Student: The target is a protein-tyrosine-phosphatase from an unclassified Marinobacter.

Target sequence: MGAYRHYQGVTPGAGQRVVFICSGNICRSPLAEYYARSLGLEAGSCGLDCGVGFPADPRVVQYGRQVNLNLDAHQTKRADEFPFRPDDLIVVMEPKHVRKFHQQVGTKHKIVLAGLCCPEPFPYLHDPYNCSPQYFARCEALVMSSVRGLCAKN

Starting minibinder: NPMIKKIIKKLDQIIKDLFAPIFDLRDIARELKKSENPLSKDVRKIAADILTVSEKIDKVIEKLEKELQ

Modelled complex:
């Protein structure tokens, strides 16, 4: 993980909002947002390549219900229209999201790779959309694990 | 340049396709560790080596993206 050490996780400060970002804002980042809120964090989410106002993917809504998270209210938001605060902690799912975030938003925010917060670090939490049901559930469990890791570094 | 964009998409798909083998190998390493089989470490290293290949591919992608700028 030497190439990505700069994006290792930090615990959000008191009152610091965490903004989770993926491409579609339908599978990975909504789950992370809702789980982070259930753990007491102020959180939001948006997408780097998505439309506005669409629901989370039905499979992630179902996964959320199994872990007592209700994603029914989620609506996709675009990163280039999202009202970022200067002190937001940005959490992205893949290394390419860092580059796209810089292009669309800028370079002033602290960025973390979600997968580096997991007990077995892995810089890629890939889009589960086209995965088998088994690997879809694994990808979502890794998203949950990354959020717990982000919070556990107290 | 549309050829470079197609190459980037192909390389990104290769990285995505390596996700399942890496996690399957990590699962196998956990099973071997539960059995106290020392080959658990060898299998875990194989998974780490594949991850290193993914990182090398991503560096090629990054260089290709700079050529599009």
């Amino acid at each position: 993980m030497g190439a990505y050490r700069h994006y290792q996780g930090v615990t959000p400060g008191a009152g610091q909002r965490v903004v989770f970002i993926c491409s579609g804002n339908i599978c990975r980042s909504p789950l992370a947002e809702y789980y982070a809120r259930s753990l007491g964090l102020e959180a939001g989410s948006c997408g780097l390549d998505c439309g506005v106002g669409f629901p989370a993917d039905p499979r992630v809504v179902q996964y959320g219900r199994q872990v007592n998270l209700n994603l029914d209210a989620h609506q996709t938001k675009r990163a280039d229209e999202f009202p970022f605060r200067p002190d937001d902690l940005i959490v992205v799912m893949e290394p390419k999201h860092v580059r796209k975030f810089h292009q669309q938003v800028g370079t002033k925010h602290k960025i973390v790779l979600a997968g580096l917060c997991c007990p077995e670090p892995f810089p890629y939490l890939h889009d589960p959309y086209n995965c088998s049901p088994q690997y879809f559930a694994r990808c979502e469990a890794l998203v949950m694990s990354s959020v717990r890791g982000l919070c556990a570094k107290n | 340049n549309p050829m470079i964009k197609k190459i980037i998409k192909k390389l990104d798909q290769i990285i995505k396709d390596l996700f399942a083998p890496i996690f399957d190998l990590r699962d196998i390493a956990r099973e071997l560790k539960k059995s106290e089989n020392p080959l658990s470490k060898d299998v875990r290293k194989i998974a780490a080596d594949i991850l290193t290949v993914s990182e090398k591919i991503d560096k090629v992608i990054e260089k290709l993206e700079k050529e599009l700028q």

Tutor: The structures and each gain or loss in binding are computed predictions, unconfirmed by measurement.

Student: What happens when the binder takes D24V and R26N together?

Tutor: The pair is predicted to be harmless, and the starting design remains the template. In the binder's first helix, Asp24 loses its salt bridge to target Arg138, and Arg26 loses its hydrogen bonds to the backbone of target Glu120 and Pro121. Neither replacement makes steady contact. New packing elsewhere, including binder Phe23 against target Tyr135, may compensate.

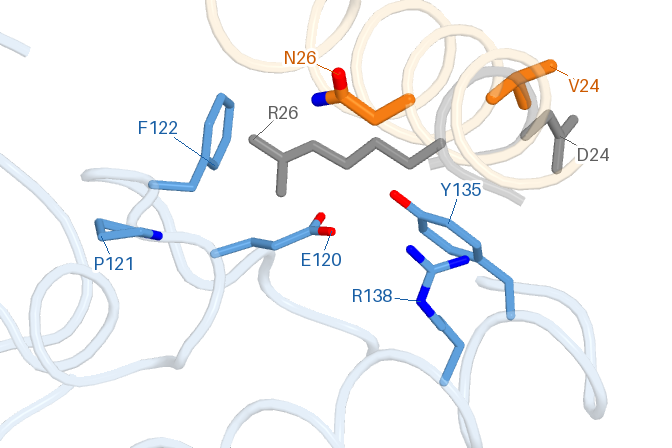
R26N and D24V near target Glu120, Pro121 and Arg138, with old side chains gray, new ones orange and target residues blue. Only one of the repeated predictions is pictured each time, with dashes for its possible hydrogen bonds; some don't hold up in repeat predictions, and the text doesn't count them.

Student: What about L51F with E62P, in the second helix?

Tutor: This mutant is a poorer predicted binder. Binder Leu51 lay against target Met1, Phe122 and Pro123, and Glu62 against target Arg99. The mutant has no reliable placement. Proline may disrupt the helix, or phenylalanine may be too bulky.

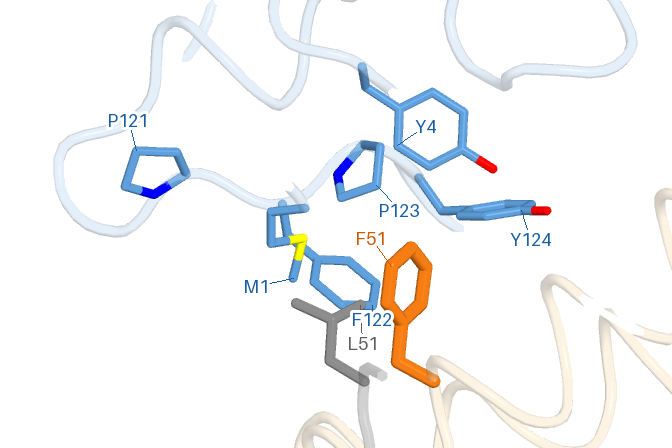
L51F beside target Met1, Phe122 and Pro123.

Student: And A20E in the first helix?

Tutor: Predicted affinity increases, so this becomes the template. Like the alanine, Glu20 rests on target Tyr135. Nearby, binder Lys16 gains a hydrogen bond to the backbone of target Asp127 and no longer sits close to the like-charged target Lys96. The benefit may come from these neighboring adjustments.

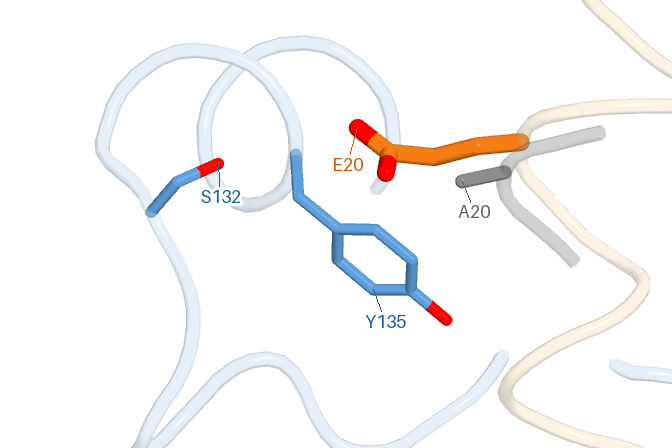
A20E beside target Ser132 and Tyr135.

Student: How does D58L fare?

Tutor: Predicted affinity decreases sharply. From the second helix, Asp58 hydrogen-bonds to target Tyr4, forms a salt bridge with Arg99 and touches Tyr124. Leucine can supply neither polar interaction, which may explain why the binding arrangement becomes uncertain.

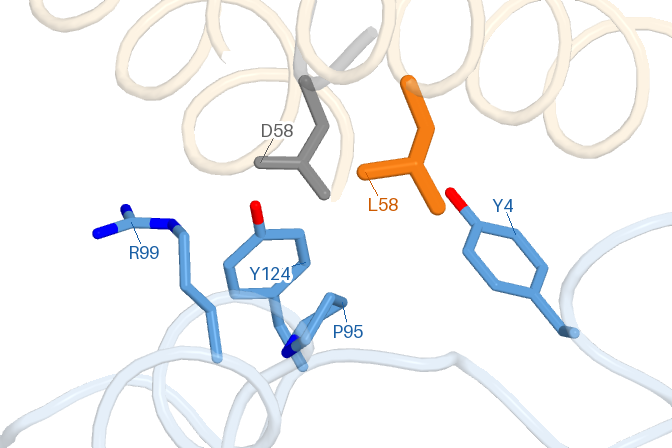
D58L among target Tyr4, Arg99 and Tyr124.

Student: Suppose we combine E20Q and E65Q.

Tutor: The predicted effect is negative, with no dependable model of the complex. Binder Glu20 touched target Tyr135, while Glu65, late in the second helix, paired with target Arg99. Glutamine keeps their size but removes their charge, so charge probably matters at one or both sites.

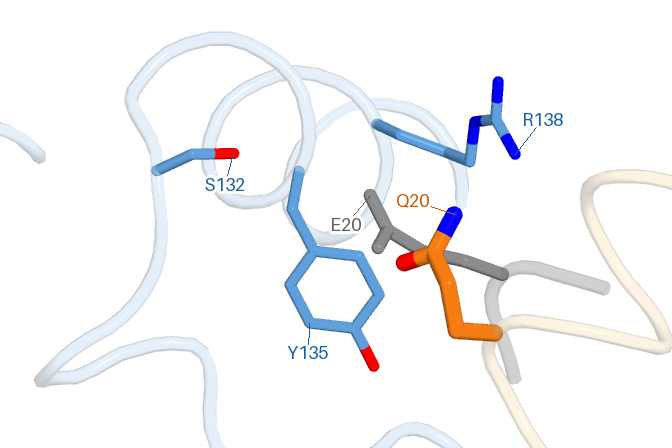
E20Q near target Tyr135 and Arg138.

Student: What does R26S do?

Tutor: It is predicted to be very harmful, and its position on the target is unresolved. In this template, Arg26 both bonds to the backbone of target Glu120 and Pro121 and pairs with Glu120's charge. Serine is uncharged and probably too short to reach, although the earlier mutant containing R26N tolerated losing the arginine.

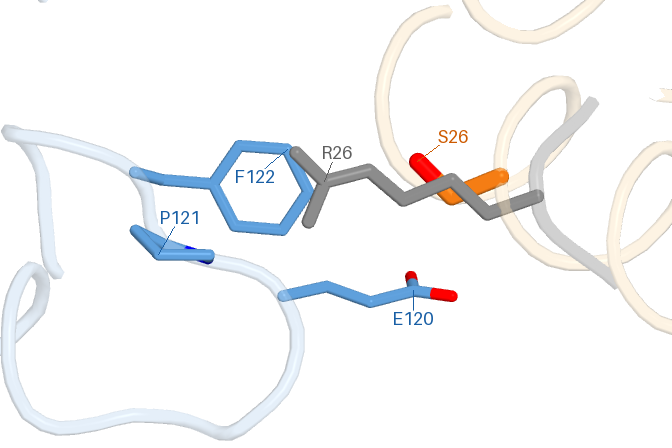
R26S near target Glu120, Pro121 and Phe122.

Student: And L51P together with E62A?

Tutor: Predicted affinity decreases, and no convincing docking emerges. Binder Leu51 covered target Phe122, Pro123 and Tyr124, and Glu62 leaned on target Arg99. Proline lacks the backbone hydrogen that a helix needs, and alanine has little reach, so either could be responsible.

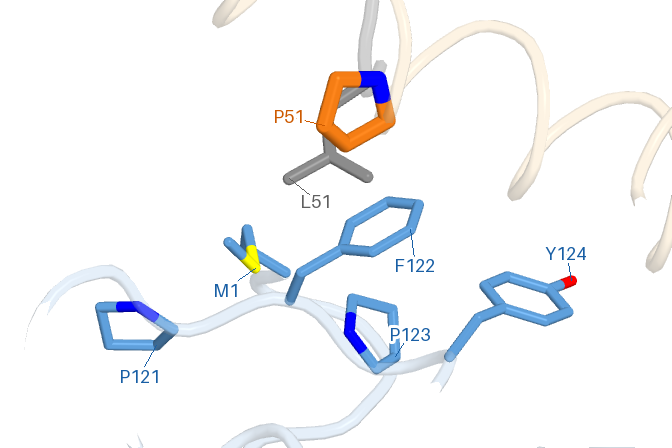
L51P beside target Phe122, Pro123 and Tyr124.

Student: How about F23E?

Tutor: It makes a poorer predicted binder. Phe23, in the first helix, nestled against target Phe122, Arg138 and Leu142. Glutamate forms a salt bridge with Arg138 but gives up the hydrophobic contacts, and binder Lys16 loses its bond to target Asp127. The new charge pair apparently cannot make up for that.

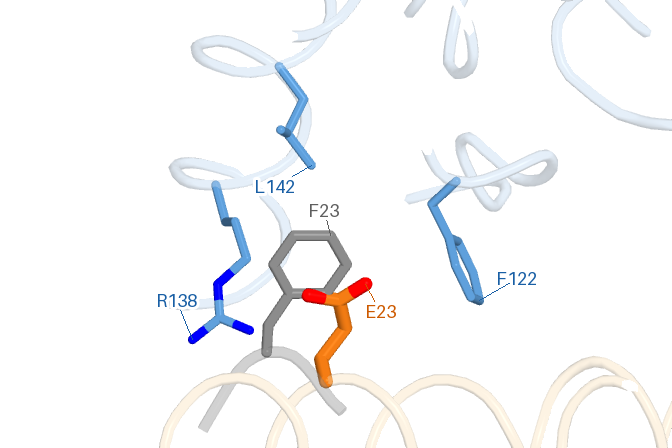
F23E among target Phe122, Arg138 and Leu142.

Student: What is predicted for D58A?

Tutor: The predicted effect is negative, though less so than with leucine, and the mutant's placement is doubtful. Even a small side chain does worse here, which suggests that losing aspartate's bonds to target Tyr4 and Arg99 matters beyond any crowding.

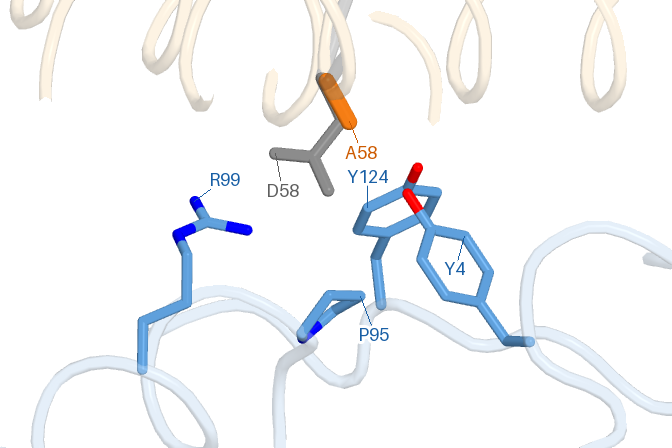
D58A laid onto the template's pose, near target Tyr4, Arg99 and Tyr124.

Student: And E62D alone?

Tutor: Predicted affinity decreases. Glu62 rested against target Arg99, and the shorter aspartate forms a salt bridge with it, so the contacts do not explain the decline. Aspartate's weaker preference for helices is one possibility.

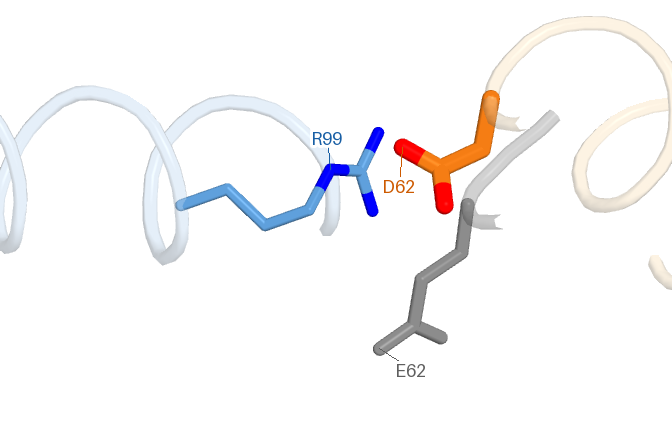
E62D beside target Arg99.

Student: What comes of I15Y?

Tutor: It is predicted to be harmful. Ile15, in the first helix, packed against target Tyr124, whereas tyrosine hydrogen-bonds to target Glu94. Neighboring contacts rearrange, and binder Lys16 loses its bond to target Asp127. A compact hydrophobic side chain seems to fit better.

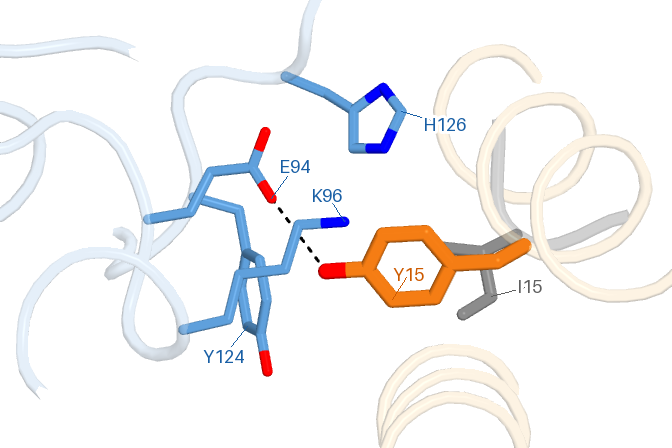
I15Y near target Glu94 and Tyr124, with the old binder laid onto the new pose.

Student: What about L51R?

Tutor: This is a poorer predicted binder. Arginine still touches target Phe122 and Pro123 but loses Tyr124, and binder Glu55 loses a hydrogen bond to the backbone of target Met1. This patch of rings probably suits leucine better than a long, charged side chain.

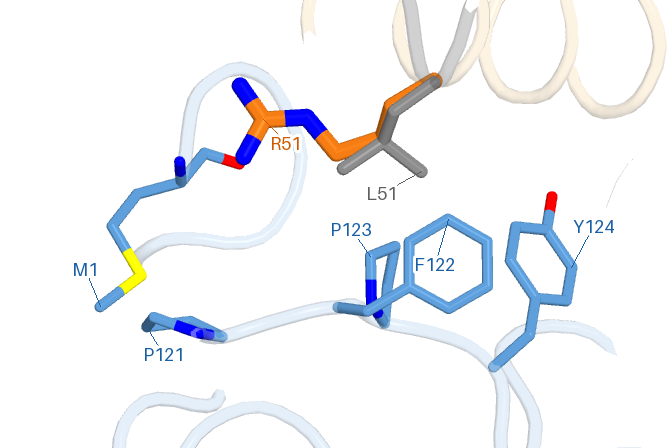
L51R beside target Phe122, Pro123 and Tyr124.

Student: And R26Y combined with E55M?

Tutor: The predicted effect is strongly negative, and the complex cannot be modelled with confidence. Tyrosine cannot reproduce arginine's charge pairing with target Glu120. In the second helix, Glu55 touched target Tyr4 and bonded to the backbone of Met1, a bond methionine is ill suited to make. Their shares of the loss cannot be separated.

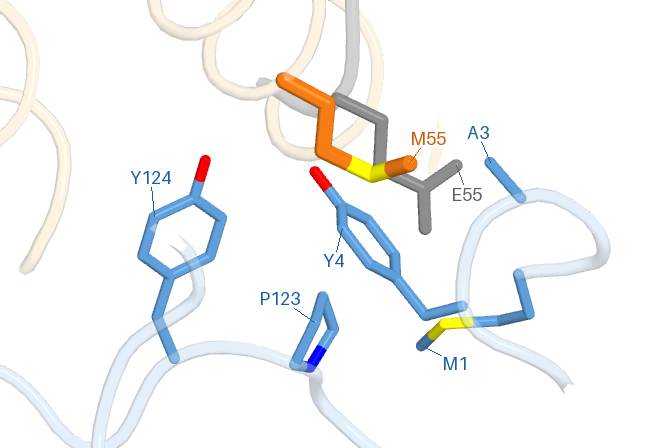
E55M near target Met1, Ala3 and Tyr4.

Student: What happens with F19D?

Tutor: Predicted affinity increases greatly, and this is the new template. Phe19, in the first helix, packed against target Phe122, His126, Tyr135, Arg138, Cys139 and Leu142. Aspartate keeps touching Phe122 and Tyr135 and adds hydrogen bonds to His126 and Tyr135. Although the site looks hydrophobic, satisfying those polar groups seems to be worth more than filling it with a ring.

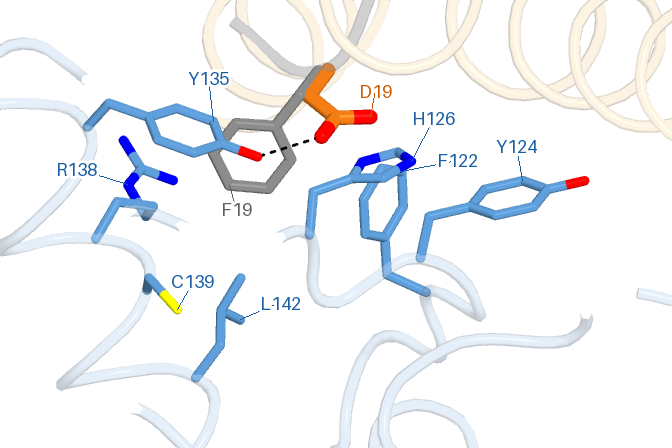
F19D among target Phe122, His126, Tyr135 and Leu142.

Student: How does D58V do on that template?

Tutor: It is a much poorer predicted binder. Valine touches target Tyr124 but loses the bonds to Tyr4 and Arg99, while binder Ile15 and Ser54 stop packing on Tyr124. A new salt bridge from binder Glu20 to target Arg138 does not offset this. As with leucine and alanine, the missing carboxylate is the likely cause.

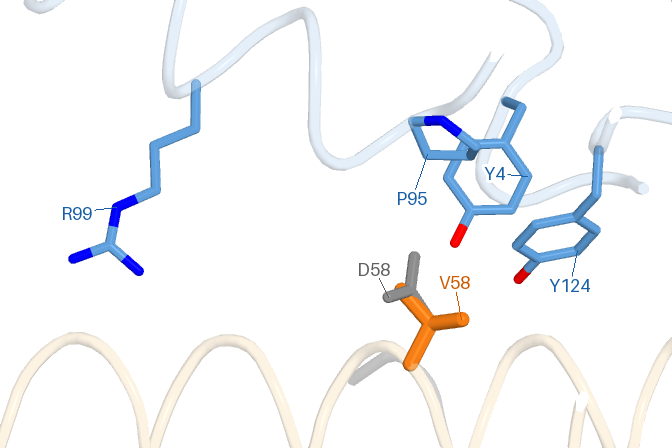
D58V among target Tyr4, Arg99 and Tyr124.

Student: And E55N with E67M?

Tutor: The pair is predicted to be helpful, and both mutations enter the template. Glu55 only rested on target Tyr4. Asn55 touches target Ala3 and Tyr4 and hydrogen-bonds to Tyr124 through side chain and backbone, while binder Ser54 adds a backbone bond to that tyrosine. Position 67 has no steady target contact before or after, so Asn55 is the likelier contributor, though neither mutation is tested alone.

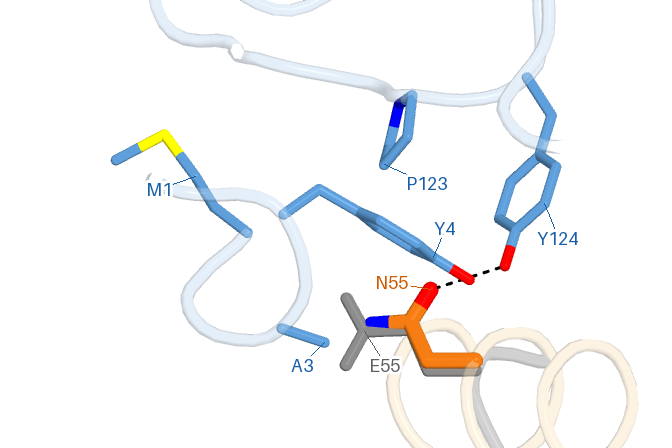
E55N beside target Ala3, Tyr4 and Tyr124.

Student: What about R26T with N55L?

Tutor: Predicted affinity decreases steeply. Thr26 touches target Phe122 instead of bonding to Glu120 and Pro121. Leu55 packs against target Tyr4 and Pro95 but loses the hydrogen bonds to Tyr124. The binder shifts, and its Asp12 loses a salt bridge to target Lys96. Both mutations trade polar bonds for packing, and either may drive the loss.

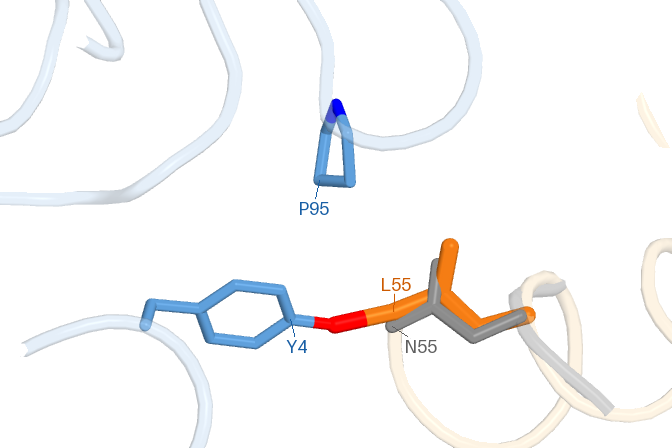
N55L near target Tyr4 and Pro95, with the old binder laid onto the new pose.

Student: And R26D?

Tutor: It is predicted to be very harmful, leaving no trustworthy pose. Aspartate cannot donate arginine's hydrogen bonds to the backbone of target Glu120 and Pro121, and its negative charge may repel Glu120.

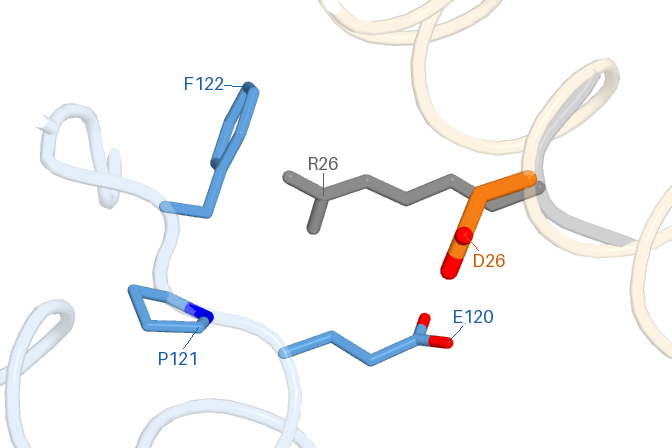
R26D laid onto the template's pose, near target Glu120, Pro121 and Phe122.

Student: Which design comes out best overall?

Tutor: The one carrying F19D, A20E, E55N and E67M. It is a far better predicted binder than the start, with a confidently modelled interface.

Final sequence: NPMIKKIIKKLDQIIKDLDEPIFDLRDIARELKKSENPLSKDVRKIAADILTVSNKIDKVIEKLEKMLQ

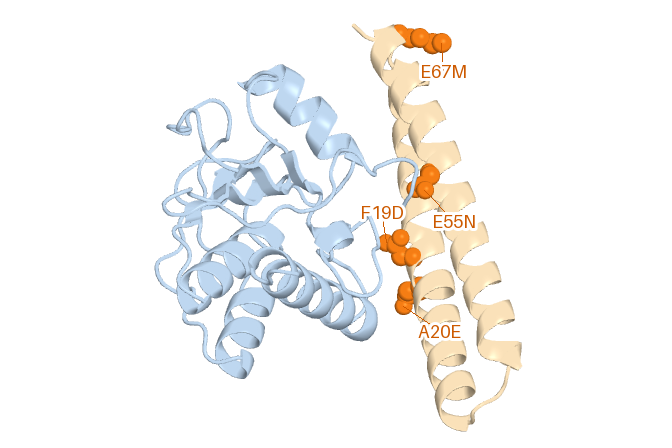
The final complex, with the target pale blue, the binder pale orange and side chains that differ from the start as orange spheres.

Student: So what does this target want from a binder?

Tutor: The predictions favor two helices gripping the target loop from Glu120 to Asp127, with hydrophobic packing and well-placed polar bonds. The packing comes from binder Ile15 and Leu51 against target Tyr124, and from binder Ile22, Phe23 and Leu51 against target Phe122.

Among the binder's polar positions, they favor aspartate at 19 for target His126 and Tyr135, glutamate at 20 beside Tyr135, and aspartate at 58 for Tyr4 and Arg99. Glutamates at 62 and 65 also face Arg99, and asparagine at 55 probably helps by bonding to Tyr124. Arginine is the safest choice at 26, opposite target Glu120 and Pro121: only the early mutant pairing R26N with D24V loses it without a predicted cost.

They argue against nonpolar residues at 58, charges at 23 or 51, tyrosine at 15, a shorter acid at 62 and, less certainly, prolines in the second helix. An added salt bridge or hydrogen bond is no guarantee of higher predicted affinity, especially when it displaces good packing.